Interviewer: A loop tryptophan, with acidic residues nearby, marks this site on a DUF4259 domain-containing protein from Micromonosporaceae.

The target sequence is: MATWNVGPFDNDEAVEWCDNLRRLAPNERSEFVERTLADAVRRPTELSDRGASEVVAAAATVLQLLTGIADPTTPYAPVFLACTGDITPTPHLRELARAALRVVMADQSAFRARWADDVEEDSALETLDRIHRALAGD

The starting minibinder, 72 residues long, is: SIEEVEEAIRAFKVVLPFLQNKHAKAIEEGGGDPNSKKAMSQKKRLDDFIDFMGKYIKRRAKELAEEAAEAS

Predicted structure:
Amino acid sequence: MATWNVGPFDNDEAVEWCDNLRRLAPNERSEFVERTLADAVRRPTELSDRGASEVVAAAATVLQLLTGIADPTTPYAPVFLACTGDITPTPHLRELARAALRVVMADQSAFRARWADDVEEDSALETLDRIHRALAGD
Amino acid sequence: SIEEVEEAIRAFKVVLPFLQNKHAKAIEEGGGDPNSKKAMSQKKRLDDFIDFMGKYIKRRAKELAEEAAEAS
């Protein structure tokens, strides 16, 4: 896996996840996002590094849909969704994203292993915590 | 599609100078040593991004060419 920064789309798995989402028919996109998040919550001890990257991308996507603001530092953010209405960030989807993020942030997760002993470990965790807090706001 | 290739090229042009700057700052923080732990880590991230984006753009361009050939 290639990771070049701490942002939610700053790795090859997140870019591929966004590409898969873009290539889906509009009416299939909401279920794809939900499935990404639900799989992590259903099997929290089995979440791979790829799966963790996909969860973070999915959660960031839900936040972007809720706020209407794309992250300007990551041009792979799924900006195409901001104007289409293909996915509704329902309270269920928001809570699912928050639960999935807690799985990714947990001690001994693949995400924690990826950033262990890295000088940007705290920044990487803060990125996720920021998304998690923002999804709680009404 | 051509939009995917154009978006990837735009991303490359935006992200590359940002990562180059992070690498330069890591060298500076290590007293100008490009072989410091910090500098080498940021160099690896820069190189990994370039390698991934090069392969990604090539793959998308190949798909676009195949689509054009099938349409003719």

How much is certain here?

Designer: Every structure and outcome is a model's prediction, plausible but unverified by measurement.

Interviewer: Binder Arg45, on helix 2, rests against target Trp4 and Trp115 and forms salt bridges with Asp118 and Glu120. If the start acquires Arg45Trp, which way does binding move?

Designer: Sharply downward, the model predicts, with no reliable placement of the binder. Tryptophan is bulky and neutral, so it probably leaves those two acids without a partner.

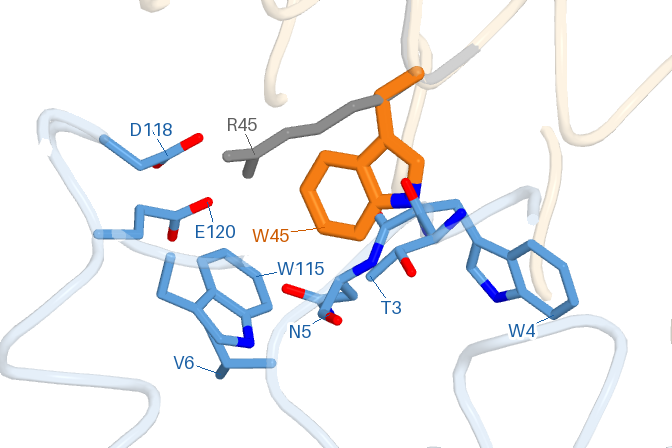
Arg45Trp laid onto the earlier pose, with the old side chain gray, the new one orange, and target residues including Trp4, Trp115, Asp118 and Glu120 blue. These views use one predicted model apiece and draw its polar contacts as dashes; the description keeps to bonds found in a majority of the models.

Interviewer: Binder Glu63, further along helix 2, pairs with target Arg23. Tell me what Glu63Ala does to affinity.

Designer: Predicted affinity stays about the same. Alanine loses the salt bridge, which suggests that this pairing contributes little. The start remains the running best.

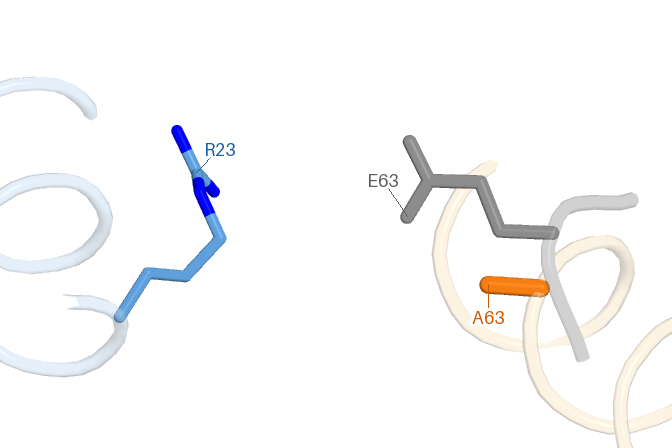
Glu63Ala beside target Arg23.

Interviewer: Is Arg45Met, replacing the binder arginine that bridges target Asp118 and Glu120, deleterious?

Designer: Yes, severely so in the prediction, and no dependable pose emerges. Methionine is slender and flexible, so the missing charge is a likelier explanation than bulk.

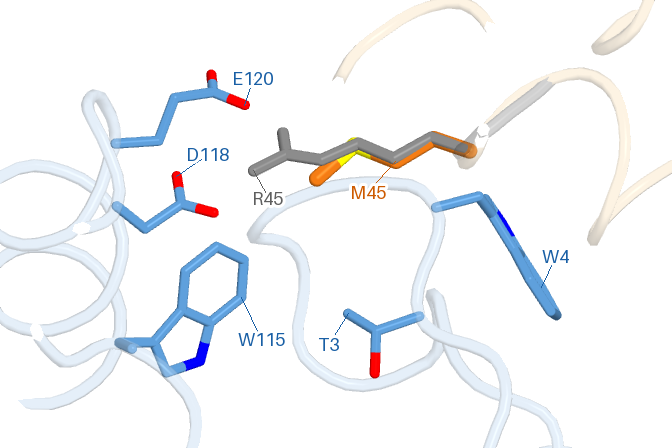
Arg45Met laid onto the earlier pose, near target Trp4, Trp115, Asp118 and Glu120.

Interviewer: Binder Phe52, on helix 2, nestles against target Trp4, Asp12 and Val15. Does Phe52Glu compromise binding relative to the running best?

Designer: Yes, modelled binding suffers greatly, and the binder's position becomes uncertain. Glutamate probably sacrifices hydrophobic packing while bringing a negative charge close to target Asp12.

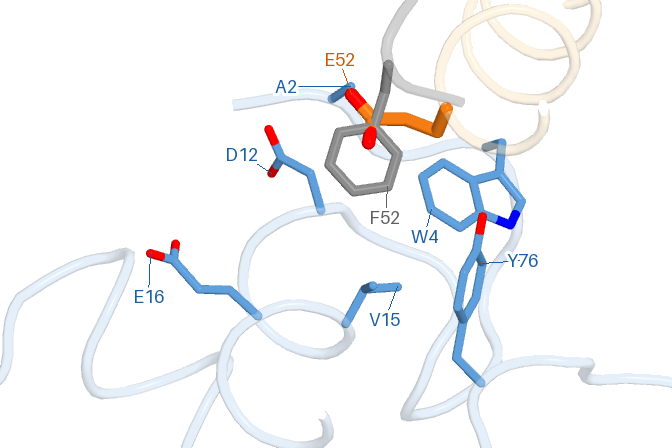
Phe52Glu among target Trp4, Asp12, Val15 and Glu16.

Interviewer: Binder Met40, on helix 2, has no lasting contact with the target. In your opinion, does Met40Arg push affinity up or down?

Designer: Neither direction, the prediction suggests. Arginine finds no steady partner either, which may be why. Binder Glu4 gains a salt bridge to target Arg22, but the mutation isn't kept.

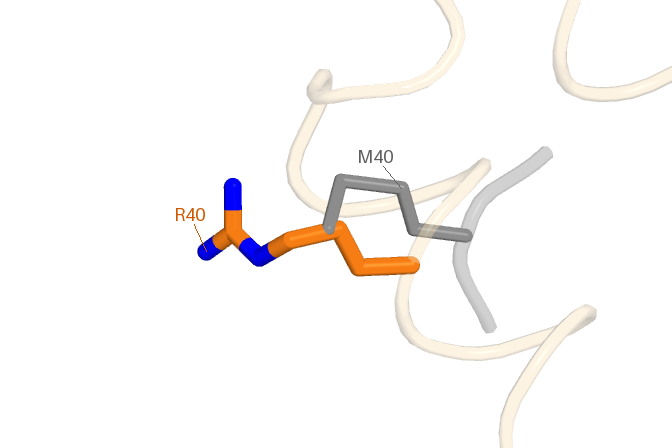
Met40Arg, with no target residue close enough to draw.

Interviewer: Suppose Phe52Asn replaces the binder's ring against target Trp4, Asp12 and Val15. Where does binding go?

Designer: Far downward, by prediction, without a trustworthy pose. Asparagine is neutral, so charge repulsion can't be the whole story here. Losing the large nonpolar surface probably matters in itself.

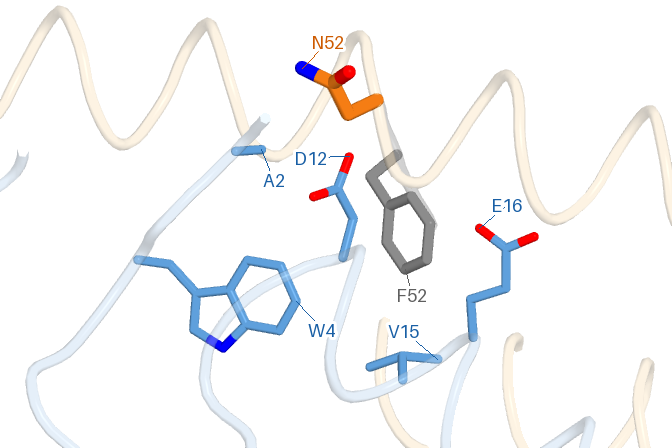
Phe52Asn near target Trp4, Asp12 and Val15.

Interviewer: Glu63Lys reverses the charge of the binder residue paired with target Arg23. What does that do to affinity?

Designer: It leaves computed affinity roughly unchanged and isn't carried forward. Lysine sits near the similarly charged Arg23, while binder Phe49 picks up contact with target Tyr76. Perhaps water screens the charges at this end of the helix.

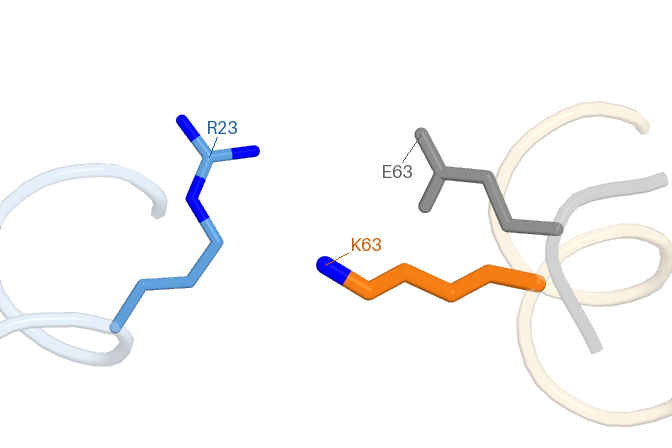
Glu63Lys beside target Arg23.

Interviewer: This round combines Glu4Asp, Arg10Ala and Leu19Glu on helix 1 with Met53Val on helix 2. Binder Glu4 touches target Arg22, pairs with Arg23 and lies near Asp19, while binder Arg10 has no steady partner. Leu19 meets target Trp4, and Met53 meets target Tyr76. Is the set deleterious?

Designer: Yes, predicted binding is weaker. Binder Asp4 pairs with target Arg22, Ala10 and Val53 make no steady contact, and Glu19 still lies against target Trp4. Binder Arg60 also loses its bridge to target Asp19. Placing an acid against the tryptophan and shortening the methionine could both cost something, but no single mutation can be blamed.

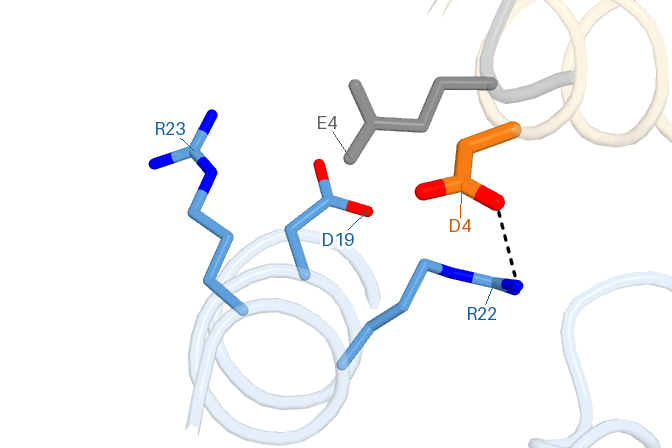
Glu4Asp with target Asp19, Arg22 and Arg23.

Interviewer: Phe52Lys puts a positive charge where the binder's ring meets target Trp4, Val15 and the acidic Asp12. Does it compromise binding?

Designer: Yes, heavily, according to the model, which settles on no convincing complex. A possible salt bridge apparently can't replace the ring's packing.

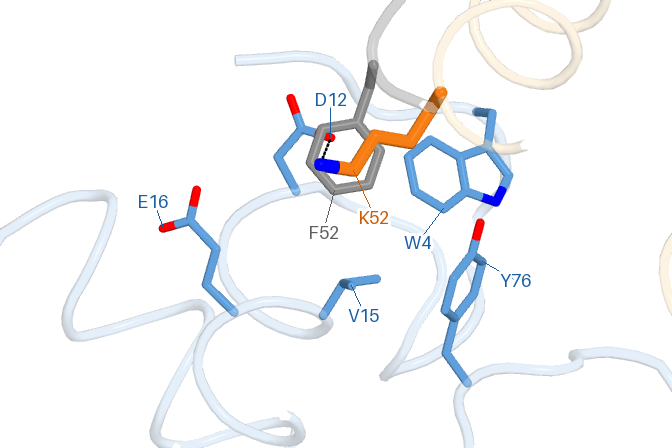
Phe52Lys among target Trp4, Asp12, Val15 and Glu16.

Interviewer: Binder Ala8, on helix 1, only grazes target Tyr76. Would you expect Ala8Gly to push affinity up or down?

Designer: Up, in the prediction, and this becomes the running best. Glycine itself makes no steady contact. However, binder Glu7 trades its bridge to target Arg22 for a hydrogen bond to Tyr76, and binder Val15 shifts from target Pro75 to Tyr76. Glycine usually destabilizes helices, but removing the methyl group may let this one settle around the tyrosine.

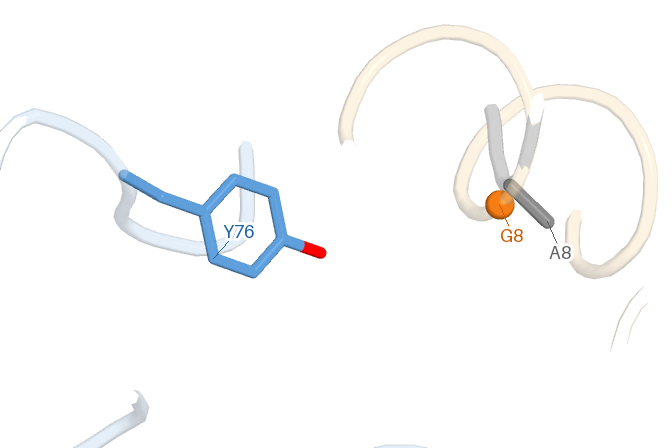
Ala8Gly beside target Tyr76.

Interviewer: Binder Arg60, on helix 2, now bridges target Glu16 and Asp19, close to Arg23. If the running best acquires Arg60Lys, which way does binding move?

Designer: Downward, the model predicts, so arginine stays. Lysine holds target Asp19 and remains near Arg23, but loses Glu16. Binder Glu7 also loses its hydrogen bond to target Tyr76. Arginine's broad tip may span two acids more easily.

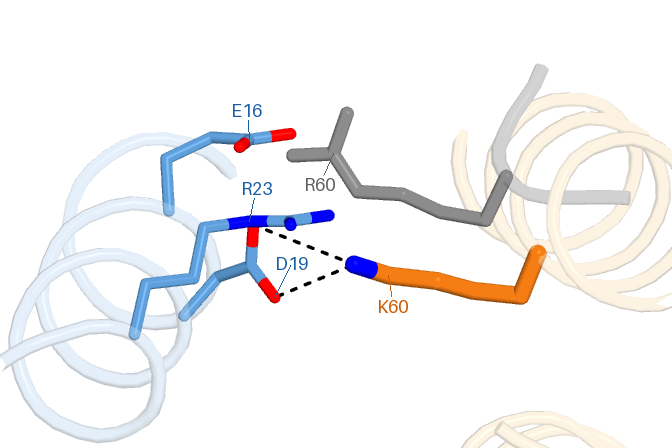
Arg60Lys with target Glu16, Asp19 and Arg23.

Interviewer: Tell me what Phe52Arg does to affinity, at the binder's contact with target Trp4, Asp12 and Val15.

Designer: It lowers expected affinity drastically and leaves the pose unresolved. Arginine's tip is flat but charged, and this patch seems to need a nonpolar face.

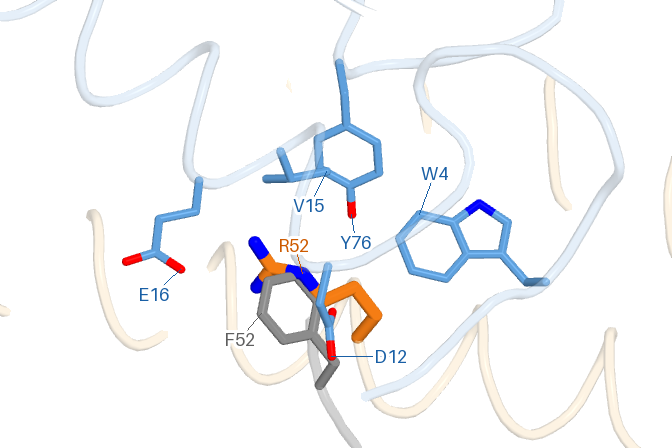
Phe52Arg near target Trp4, Asp12, Val15 and Tyr76.

Interviewer: Binder Phe49, a helical turn away, also leans on target Trp4. Is Phe49Ile deleterious?

Designer: Yes, strongly, in the model. Isoleucine still touches Trp4, while helix 1 gains contacts with target Pro75 and loses the hydrogen bond to Tyr76. Those contacts don't explain so large a drop, though a branched side chain may fit the tryptophan less well than an aromatic ring.

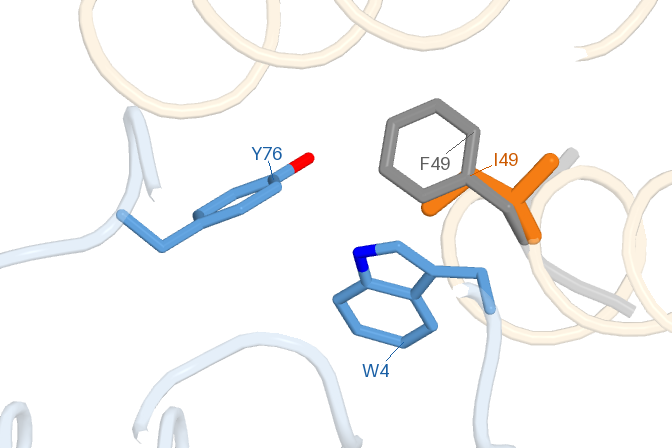
Phe49Ile with target Trp4 and Tyr76.

Interviewer: Arg45Lys changes the binder residue lying against target Trp4 and Trp115 and bridging Asp118 and Glu120. Does it compromise binding?

Designer: No, it's a predicted improvement, and it joins Gly8 in the running best. Lysine keeps both salt bridges and the Trp4 contact, though not Trp115. Together with the tryptophan and methionine results, that points to positive charge as the requirement. The contacts don't show why lysine beats arginine.

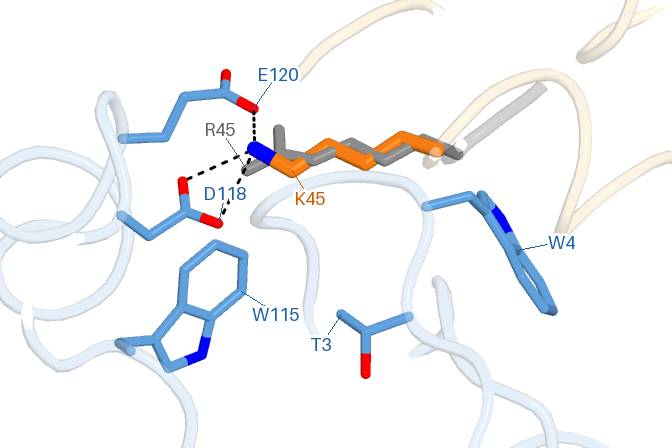
Arg45Lys among target Trp4, Trp115, Asp118 and Glu120.

Interviewer: Next come Val15Phe, Lys22Tyr, Tyr56Ile and Arg60His together. On helix 1, binder Val15 touches target Tyr76, and Lys22 bonds with target Asn5 and Glu120. On helix 2, Tyr56 contacts target Val15 and hydrogen-bonds to Asp19, while Arg60 bridges target Glu16 and Asp19. Does affinity go up or down?

Designer: Far down, as computed, with no credible docking arrangement. The set removes two positive charges and a hydroxyl that face target acids, and adds bulk near target Tyr76. Any of these could contribute, and this round can't separate them.

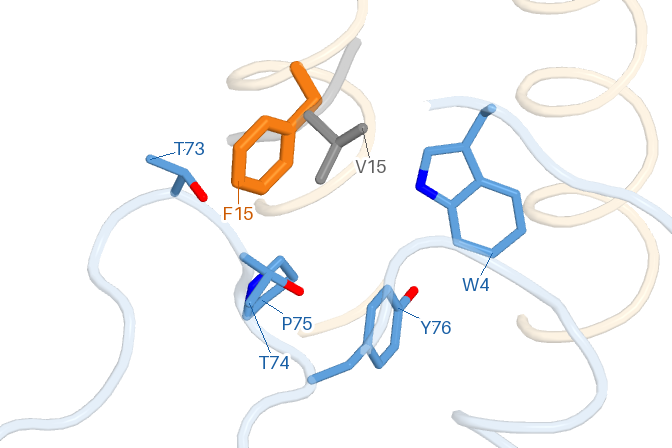
Val15Phe near target Trp4, Pro75 and Tyr76.

Interviewer: Consider Gly8Ala with Ser41Gln, Lys58Pro and Arg60Lys, those three on helix 2. Binder Gly8 and Lys58 have no steady contacts, Ser41 just brushes target Asp118 and Val119, and Arg60 bridges target Glu16 and Asp19. Which way would binding move?

Designer: Upward, the model predicts, and all four are kept. Binder Gln41 hydrogen-bonds to the backbone of target Asp117 and Val119 and rests against Asp118. Binder Lys37 gains a salt bridge and a backbone hydrogen bond with target Asp117. Ala8 and Pro58 have no steady partners, and Lys60 bridges only target Asp19.

The added contacts with that loop plausibly outweigh the costs, since Ala8 and Lys60 each fare worse in the earlier single comparisons and proline tends to disrupt helices. Still, no variant isolates Gln41.

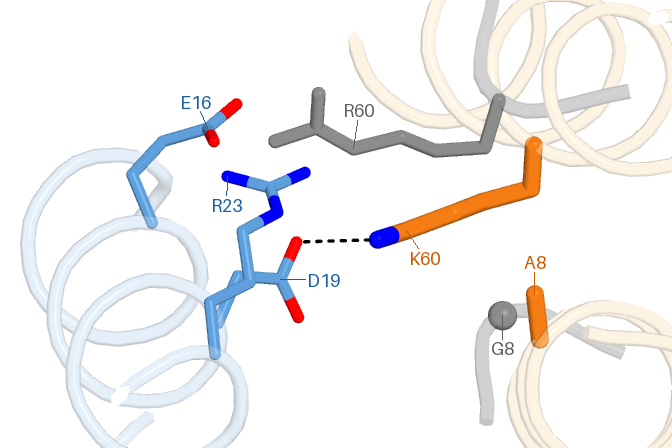
Arg60Lys and Gly8Ala, with target Glu16, Asp19 and Arg23.

Interviewer: Which design ranks best overall?

Designer: This one: SIEEVEEAIRAFKVVLPFLQNKHAKAIEEGGGDPNSKKAMQQKKKLDDFIDFMGKYIPRKAKELAEEAAEAS

It differs from the start by Ser41Gln, Arg45Lys, Lys58Pro and Arg60Lys. Its predicted binding is far better, and its interface is modelled with confidence.

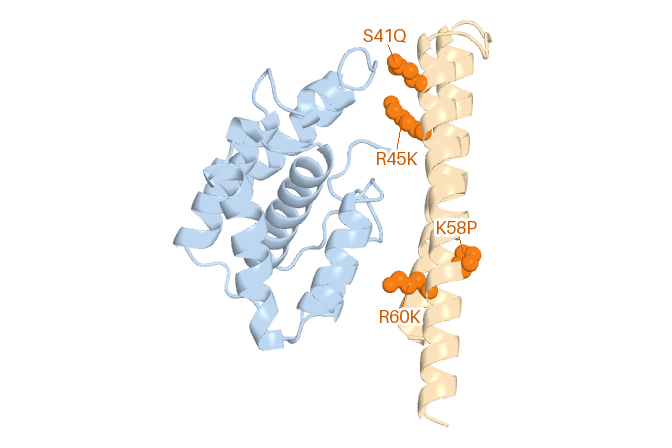
The whole final complex, with the target pale blue, the binder pale orange, and side chains that differ from the start as orange spheres.

Interviewer: So what does this target want from a binder?

Designer: The predictions favor phenylalanines at binder positions 49 and 52, against target Trp4, and a positive charge at 45, preferably lysine, for target Asp118 and Glu120. Position 60 also faces acids, with arginine preferred in the direct comparison.

With less certainty, because the evidence comes from combined mutations, they favor binder Gln41 against the target's loop backbone, Leu19 on target Trp4, and Lys22 and Tyr56 reaching target Glu120 and Asp19 respectively. Binder positions 40 and 63 tolerate the changes tried, and glycine at 8 helps on its own but is dispensable.

Above all, the predictions argue against a neutral side chain at 45, isoleucine in place of the ring at 49, and polar or charged residues at 52.